# Shaping a nanobody against a Pseudomonas Rieske domain-containing protein

Target sequence: MTFHAVASLDQLDEHRPLRVQAGTEDIVLVRQGERVRAYQANCPHEGAPLEQGAVCGGLLICPWHKAAFAVDEGAVCEPPALAGLRRHAVQVRDGQVWGDEQALPEAKDHSLTVDAHL

Starting nanobody: QVQLVESGGGLVQAGGSLRLSCAASGYTDSIFYMGWYRQAPGKERELVAGIFIDSGGTYYADSVKGRFTISRDNAKNTVYLQMNSLKPEDTAVYYCAALSDDNIYSLYWGQGTQVTVSS

Modelled complex:
């Protein structure tokens, strides 16, 4: 685990993912109230930059094809034909967001995530 | 604008079933997602199930997997939530919601329909 200070909490808008760098790894931060989650910065379908998308209704919405991923706690994509979002550990300390450069291990029992294309 | 109207709520005994409907009207061509949300007293509104219009892909919260089914009709302007094996903890106001290409940052919401599950 290698945590980096990547943002202040007040930089996070509840409807807009924030792209930051944890060491050499780009991640996006998603804020829901007092909770912050981190995911890979690029959509697994065609590499769309997720910071250009939206957070709405419990969903992270990809900007290019409106693919969507659940933001709920423990949300992990089960890839239908596509990989889900890798998650990164996050800590909030004194108004600062710390992100782990290493992705969390992929769990075998991860939640289903819905990709909407076309 | 998009308007959403829910129906099908009511009182049901535990173990029973209900089917909720949500009809969308107005400028519906740009809707790409419709979902069901619920809010119990004293709790925040939570996503229950969602459906993506083009792919037909669905999402379910863990608490309802295997019991609830979201679907839509061929006209694609109406979605349903079939709720089976209902439990008292499913008691909530159920809201239909939609996302449209014209604003991906804000859901359109229905007025809500009450579902009460008695033991």
């Amino acid at each position: 685990m290698t945590f980096h200070a990547v943002a202040s909490l007040d930089q996070l808008d509840e409807h807009r993912p924030l792209r930051v760098q944890a060491g050499t790894e780009d991640i996006v931060l998603v804020r829901q109230g007092e909770r912050v989650r981190a995911y890979q910065a690029n959509c697994p379908h065609e590499g769309a930059p997720l910071e250009q998308g939206a957070v709405c209704g419990g969903l992270l919405i990809c900007p290019w094809h409106k693919a969507a991923f659940a933001v709920d706690e423990g949300a992990v994509c089960e890839p239908p034909a596509l990989a889900g979002l890798r998650r990164h550990a996050v800590q909030v300390r004194d108004g600062q967001v710390w992100g782990d450069e290493q992705a969390l291990p992929e769990a075998k029992d991860h939640s289903l995530t819905v990709d909407a294309h076309l | 604008q998009v308007q959403l109207v829910e129906s099908g709520g009511g009182l049901v005994q535990a173990g029973g079933s209900l089917r909720l409907s949500c009809a969308a009207s107005g400028y519906t061509d740009s809707i790409f997602y419709m979902g069901w949300y619920r809010q119990a007293p004293g709790k925040e509104r939570e996503l229950v199930a969602g459906i993506f219009i083009d792919s037909g892909g669905t999402y379910y919260a863990d608490s309802v997997k295997g019991r609830f089914t979201i679907s839509r009709d061929n006209a694609k302007n109406t979605v349903y939530l079939q709720m089976n094996s209902l439990k008292p903890e499913d008691t909530a106001v159920y809201y239909c919601a939609a996302l449209s290409d014209d604003n991906i940052y804000s859901l359109y919401w229905g007025q809500g329909t009450q579902v009460t599950v008695s033991s």

The nanobody sits on strands and adjoining loops of the Rieske protein. Its CDR1 meets target L59 and K66, its CDR2 covers target L59, A68 and A70, and its CDR3 reaches target H15, R16, A54, C56 and K66. Framework Y37 hydrogen-bonds to the backbone of target G57. Numbering runs sequentially along each chain and follows no antibody scheme.

All structures and outcomes here come from computation, with nothing measured in the laboratory. Each design is made from the current lead, initially the starting nanobody, and compared with it. Mutations are always in the binder.

## CDR2 and the neighbouring target loops

What happens when S55->D and T58->N are made together?

The design ranks far worse and is dropped. Neither original residue has a steady target contact, and the mutant cannot be placed on the target reliably. An aspartate near target E78 and D115 may be repelled, but its effect cannot be separated from that of the asparagine.

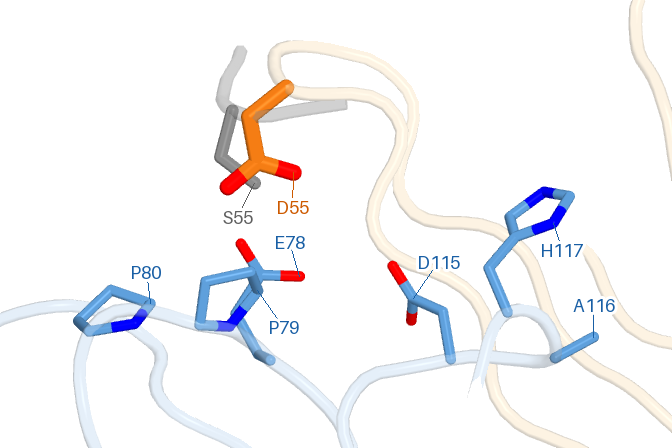
S55->D near target E78, P79 and D115, with the old side chain gray, the new one orange and target residues blue. These views use one predicted model apiece and draw its polar contacts as dashes; only those that persist from model to model count as bonds in the text.

How do S55->Y and T58->I fare at the same positions?

The pair is predicted to strengthen binding and becomes the current lead. Where serine and threonine make no lasting contact, binder Y55 lies against target E78 and P79, its backbone hydrogen-bonding to E78, while binder I58 rests along target T113, V114 and D115 and forms a backbone-to-backbone hydrogen bond with T113.

Elsewhere, binder I51 and the backbone of binder G56 engage target D115, and binder F32 reaches target I61. The larger, less polar side chains plausibly help seat CDR2 between the target loops.

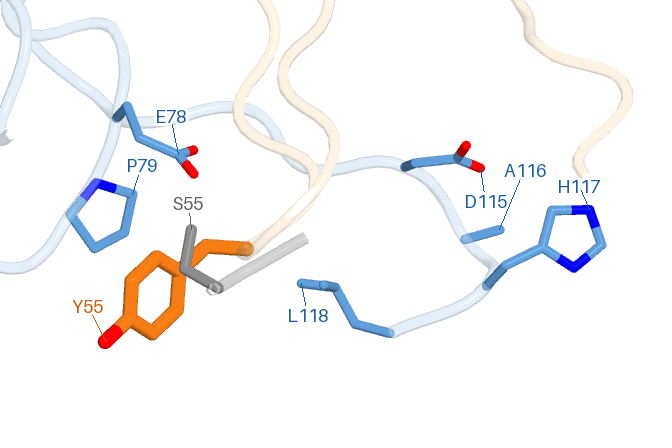
S55->Y beside target E78, P79, D115 and L118.

## CDR3 beside target C56

What does L107->P do?

The modelled interface deteriorates, so leucine stays. Binder L107 touches target C56 and G57, whereas proline reaches only C56. The lost contact need not be the cause: proline also restricts the backbone and removes an amide hydrogen, which may disturb this end of CDR3.

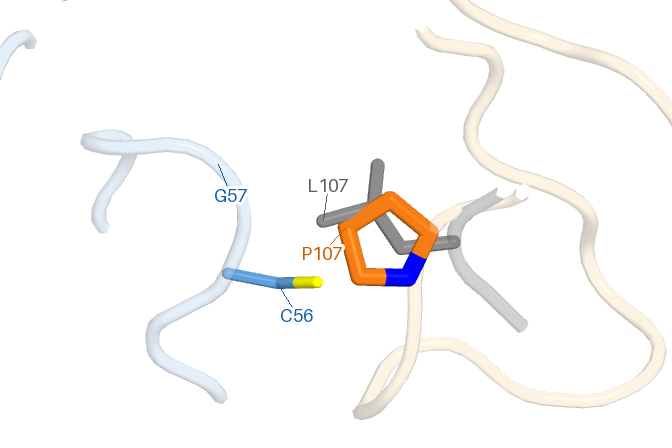
L107->P next to target C56 and G57.

## The aromatic centre

What follows from combining F52->M with Y59->W?

This is expected to be a much weaker binder, and neither mutation is kept. In the current lead, F52 nestles among target L59, A68, C77 and E78, and Y59 covers target A70 and C77. The mutant has no dependable binding geometry. Losing a flat ring at 52, enlarging one at 59, or both could spoil the fit.

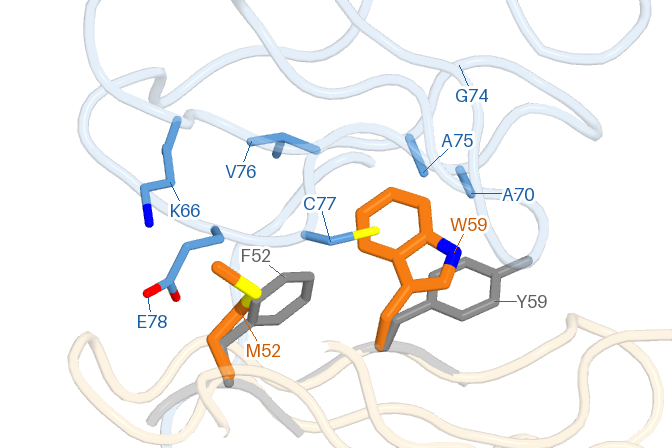
F52->M and Y59->W, laid onto the earlier design's pose, near target K66, A70, C77 and E78.

How does the interface respond to Y33->L with I58->W?

The predicted effect is strongly negative, and the current lead stands. Binder Y33 ordinarily leans on target L59, and binder I58 follows target T113 to D115. With the former shrunk and the latter enlarged, the nanobody's placement becomes uncertain, leaving no contacts to show which mutation matters more.

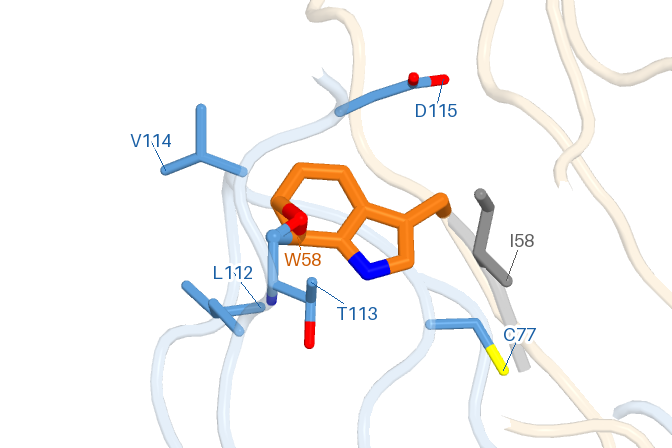
I58->W beside target C77, T113, V114 and D115.

## The CDR2 turn

Does D54->E make a difference?

It ranks better, and the design becomes the current lead. Glutamate keeps the negative charge and adds a methylene group to the side chain. Both residues only graze target E78, so the contacts do not explain the gain.

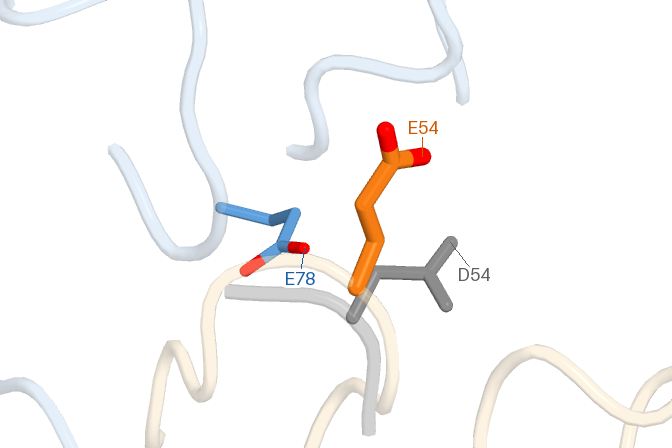
D54->E near target E78.

What is the effect of G56->M?

It is predicted to weaken binding, so glycine remains. The backbone of binder G56 hydrogen-bonds to that of target D115, whereas methionine merely brushes target E78, V114 and D115. Binder I51 also loses target D115, and binder I58 loses its bond and packing with target T113. Glycine's small size and flexibility probably let the two backbones lie close.

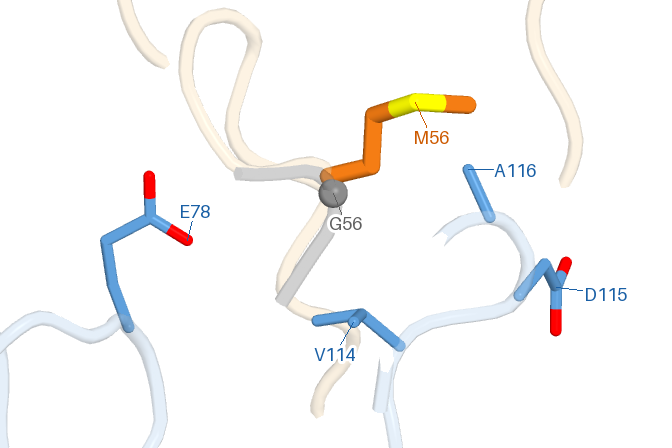
G56->M among target E78, V114, D115 and A116.

## CDR3 at target H15 and R16

How does Y105->W compare?

The ranking is essentially unchanged, and tyrosine is retained. Binder Y105 lies against target H15, R16 and A54 and hydrogen-bonds to R16. Tryptophan gives up R16 but still covers H15 and A54, and its backbone bonds to H15. The gain and loss may roughly cancel.

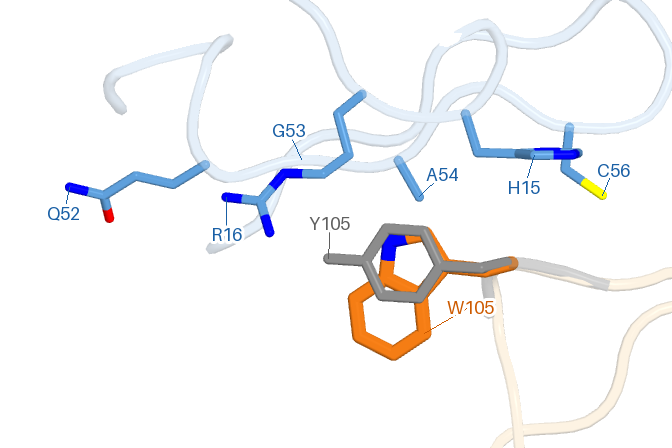
Y105->W beside target H15, R16 and A54.

## The target E78 loop and the surrounding surface

What comes of G57->V together with I58->R?

The modelled interface deteriorates sharply, and the pair is discarded. Binder G57 has a backbone hydrogen bond to target E78, which valine exchanges for contact with target C77, P79 and L112. Arginine keeps the backbone bond to target T113 and replaces isoleucine's packing with a salt bridge to target D115.

Meanwhile, binder Y55 loses target E78, binder I51 loses target D115, and binder E54 comes close to the like charge of target E78. The new salt bridge apparently cannot offset the disturbance across the loop.

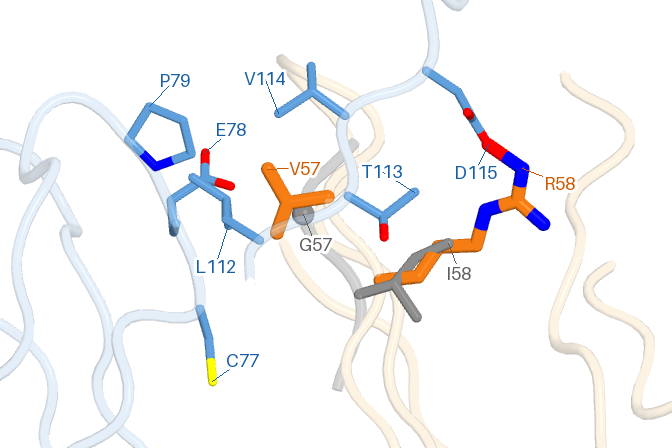
G57->V and I58->R near target C77, E78, P79, T113 and D115.

Where does a design with F32->V and Y55->M rank?

It ranks far worse and is set aside. Methionine preserves tyrosine's contacts with target E78 and P79. Valine, however, lacks phenylalanine's contact with target K66, and the salt bridge from binder D101 to that lysine disappears. This points toward position 32, whose ring may steady the lysine, although the paired mutations leave that unproven.

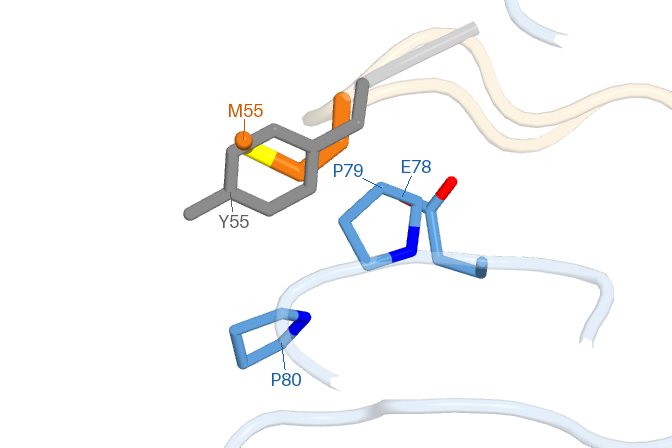
Y55->M beside target E78, P79 and P80.

What does Y55->S do by itself?

It is predicted to weaken binding greatly, so Y55 stays. Serine can hydrogen-bond to target E78 but lacks the ring's packing against E78 and P79. Binder I51 and G56 also let go of target D115, and binder G57 loses its bond to target E78. This single mutation suggests that tyrosine supports the arrangement of the whole loop.

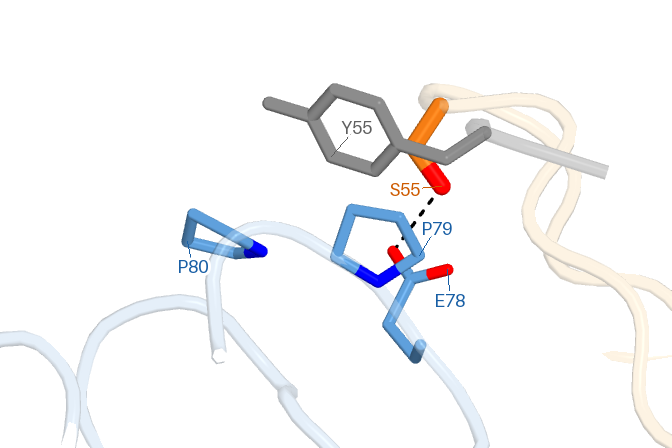
Y55->S with target E78, P79 and P80.

And what about Y33->W in CDR1?

A much weaker binder is expected, and the mutation is not kept. Tyrosine rests on target L59, while the tryptophan design finds no convincing position on the target. The space may be fitted to tyrosine's size and shape, so that another aromatic residue is no automatic substitute.

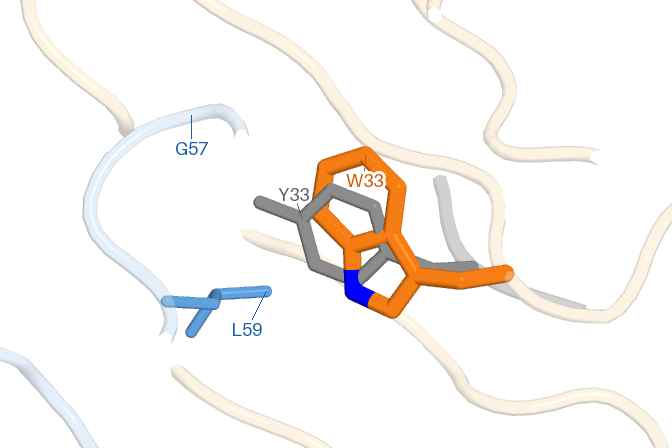
Y33->W near target G57 and L59.

How do Y55->N and Y105->D act in combination?

Their predicted effect is strongly negative, leaving the current lead in place. Asparagine only skims target P79 and P80, losing the hold on E78, and aspartate makes faint contact with target H15, A54 and C56, without the bond to R16. Neighbouring CDR2 links to target E78 and D115 vanish too. Both short polar side chains probably cover too little surface.

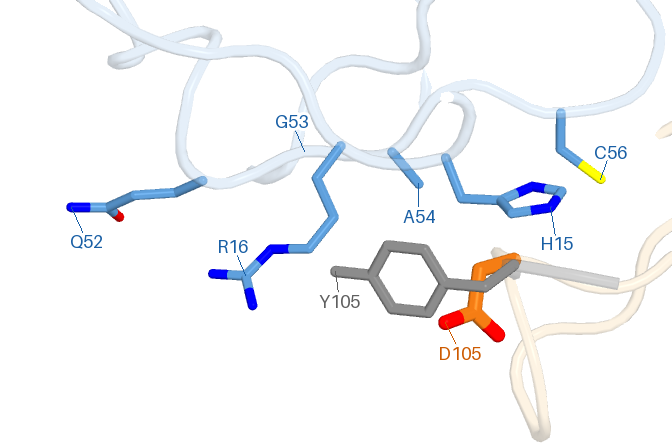
Y105->D near target H15, R16, A54 and C56.

## CDR2 around target C77

What changes with Y59->L?

The design ranks worse, so tyrosine is kept. Binder Y59 spans target A70 and C77, but leucine touches only C77. The backbone bonds from binder G56 and I58 to target D115 and T113 are lost, as is the contact of binder I51 with D115. The ring may brace CDR2 in a way that leucine cannot.

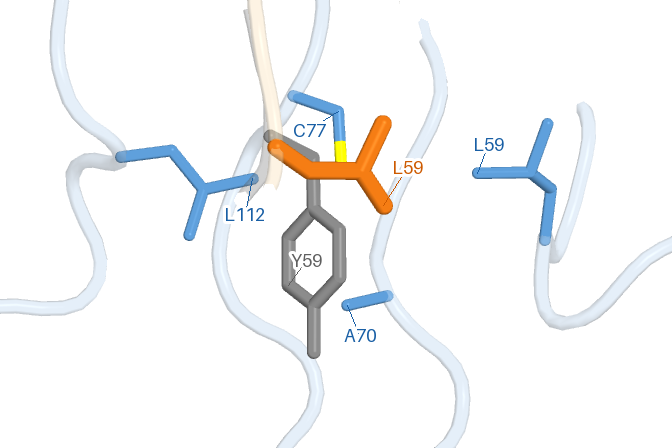
Y59->L among target L59, A70, C77 and L112.

What if Y55->S and I58->T restore both starting residues?

The modelled interface deteriorates greatly, and the reversal is dropped. Serine hydrogen-bonds to target E78 and touches P79, but threonine leaves target T113 and D115 for a glancing contact with C77. Binder I51, G56 and G57 lose their links as well. Because Y55->S alone already ranks far worse, the share due to position 58 is unclear.

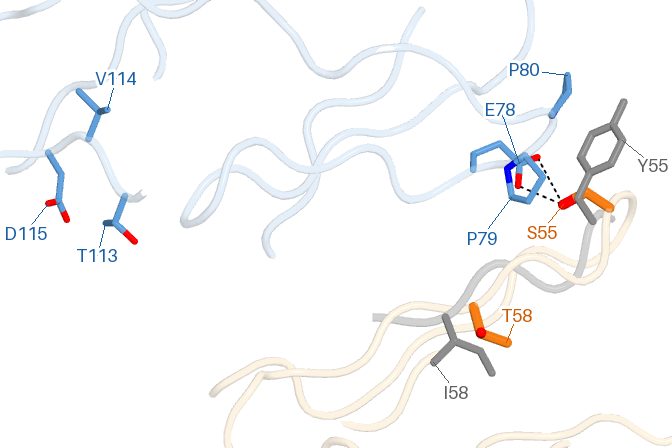
Y55->S and I58->T near target E78, P79, T113 and D115.

How does the design fare with F52->H and G57->H?

It ranks far worse, and neither histidine is carried forward. Binder F52 normally contacts target L59, A68, C77 and E78, while the backbone of binder G57 bonds to E78. No trustworthy arrangement emerges for the mutant. A polar ring may suit the largely nonpolar patch poorly, and a side chain at 57 may crowd the turn.

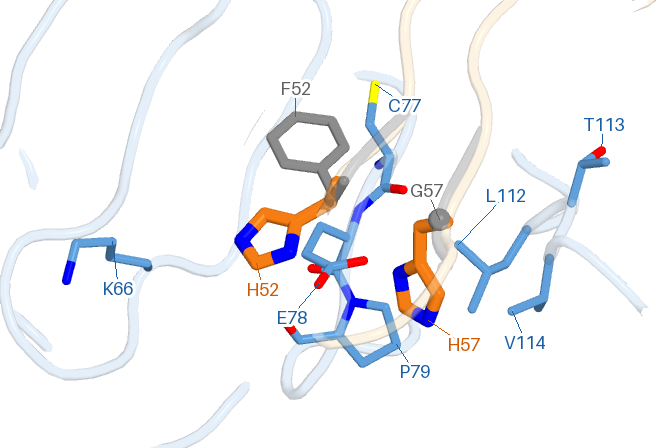
F52->H and G57->H, laid onto the earlier design's pose, near target K66, C77, E78 and T113.

What results from F52->K paired with Y55->F?

Binding is predicted to weaken severely, so the current lead holds. The complex is too uncertain to show what replaces the old contacts. Phenylalanine at 55 retains a ring like the one covering target E78 and P79, whereas lysine at 52 brings a charge toward target L59 and A68. Lysine is the likelier cause, though it is not tested alone.

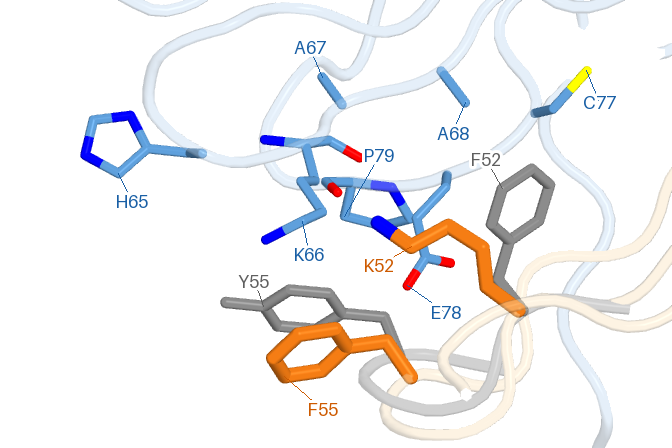
F52->K and Y55->F, laid onto the earlier design's pose, near target K66, A68, E78 and P79.

## CDR3 along target A54 to C56

What is the outcome of I104->L with Y105->R?

The modelled interface improves, and both mutations enter the current lead. Leucine trades isoleucine's packing against target A54 for light contact with A54, C56 and I61. Arginine still covers target H15, R16 and A54, and replaces tyrosine's bond to R16 with hydrogen bonds to the backbones of target H15 and G53.

Those bonds may outweigh both the nearby positive charge of target R16 and the loss of contact between binder F32 and target K66, but neither mutation can take sole credit.

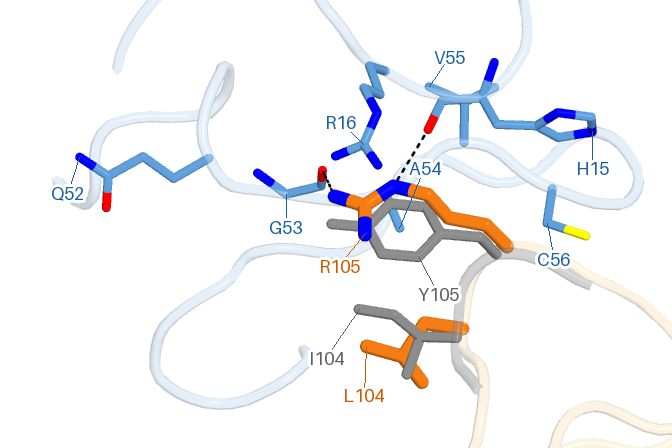
I104->L and Y105->R beside target H15, R16, G53 and A54.

How do L99->I and L107->I affect the design?

The predicted effect is positive, making this the current lead. Both positions touch target C56 before and after, and position 107 gives up target G57. Elsewhere, binder F32 regains target K66 and binder L104 settles against target I61. Isoleucine branches closer to the backbone than leucine, so the pair may work by adjusting the shape of CDR3.

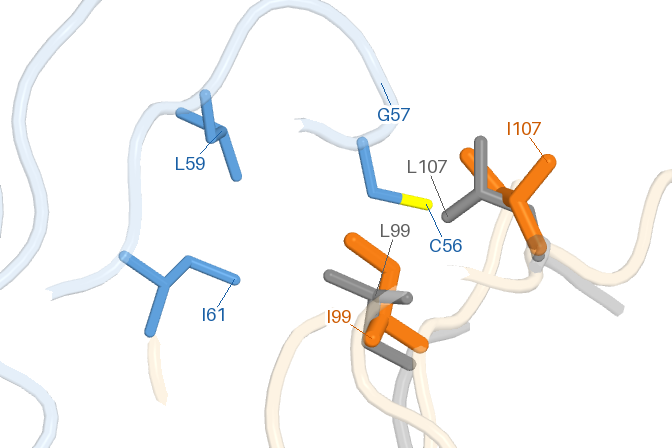
L99->I and L107->I near target C56, G57, L59 and I61.

## The whole interface

The best design carries D54->E, S55->Y, T58->I, L99->I, I104->L, Y105->R and L107->I. It ranks far better than the starting nanobody, and its interface is predicted with confidence.

Final sequence: QVQLVESGGGLVQAGGSLRLSCAASGYTDSIFYMGWYRQAPGKERELVAGIFIEYGGIYYADSVKGRFTISRDNAKNTVYLQMNSLKPEDTAVYYCAAISDDNLRSIYWGQGTQVTVSS

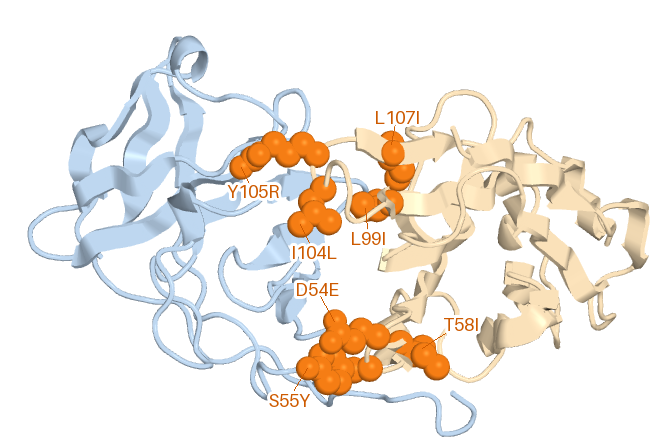
The final complex, with the target pale blue, the binder pale orange and side chains that differ from the start as orange spheres.

At the centre, the predictions favor fitted aromatic residues: binder Y33 on target L59, binder F52 among target L59, A68 and C77, and binder Y59 over target A70 and C77. Beside them, binder F32 and D101 offer target K66 a ring and an opposite charge.

In CDR2, they favor tyrosine at 55 against target E78 and P79, glycines at 56 and 57, and isoleucine at 58, a combination that allows backbone hydrogen bonds with target E78, T113 and D115. Glutamate is preferred to aspartate at 54, for no evident reason.

In CDR3, they favor branched nonpolar residues at 99, 104 and 107 around target C56 and I61, and a large side chain capable of hydrogen bonding at 105, with arginine ranking best when paired with L104.

The single mutations argue against tryptophan at binder position 33, serine at 55, methionine at 56, leucine at 59 and proline at 107. Less directly, the paired mutations suggest avoiding replacements for binder F32 or F52, added bulk at 57 and 58, and short polar side chains at 55 and 105.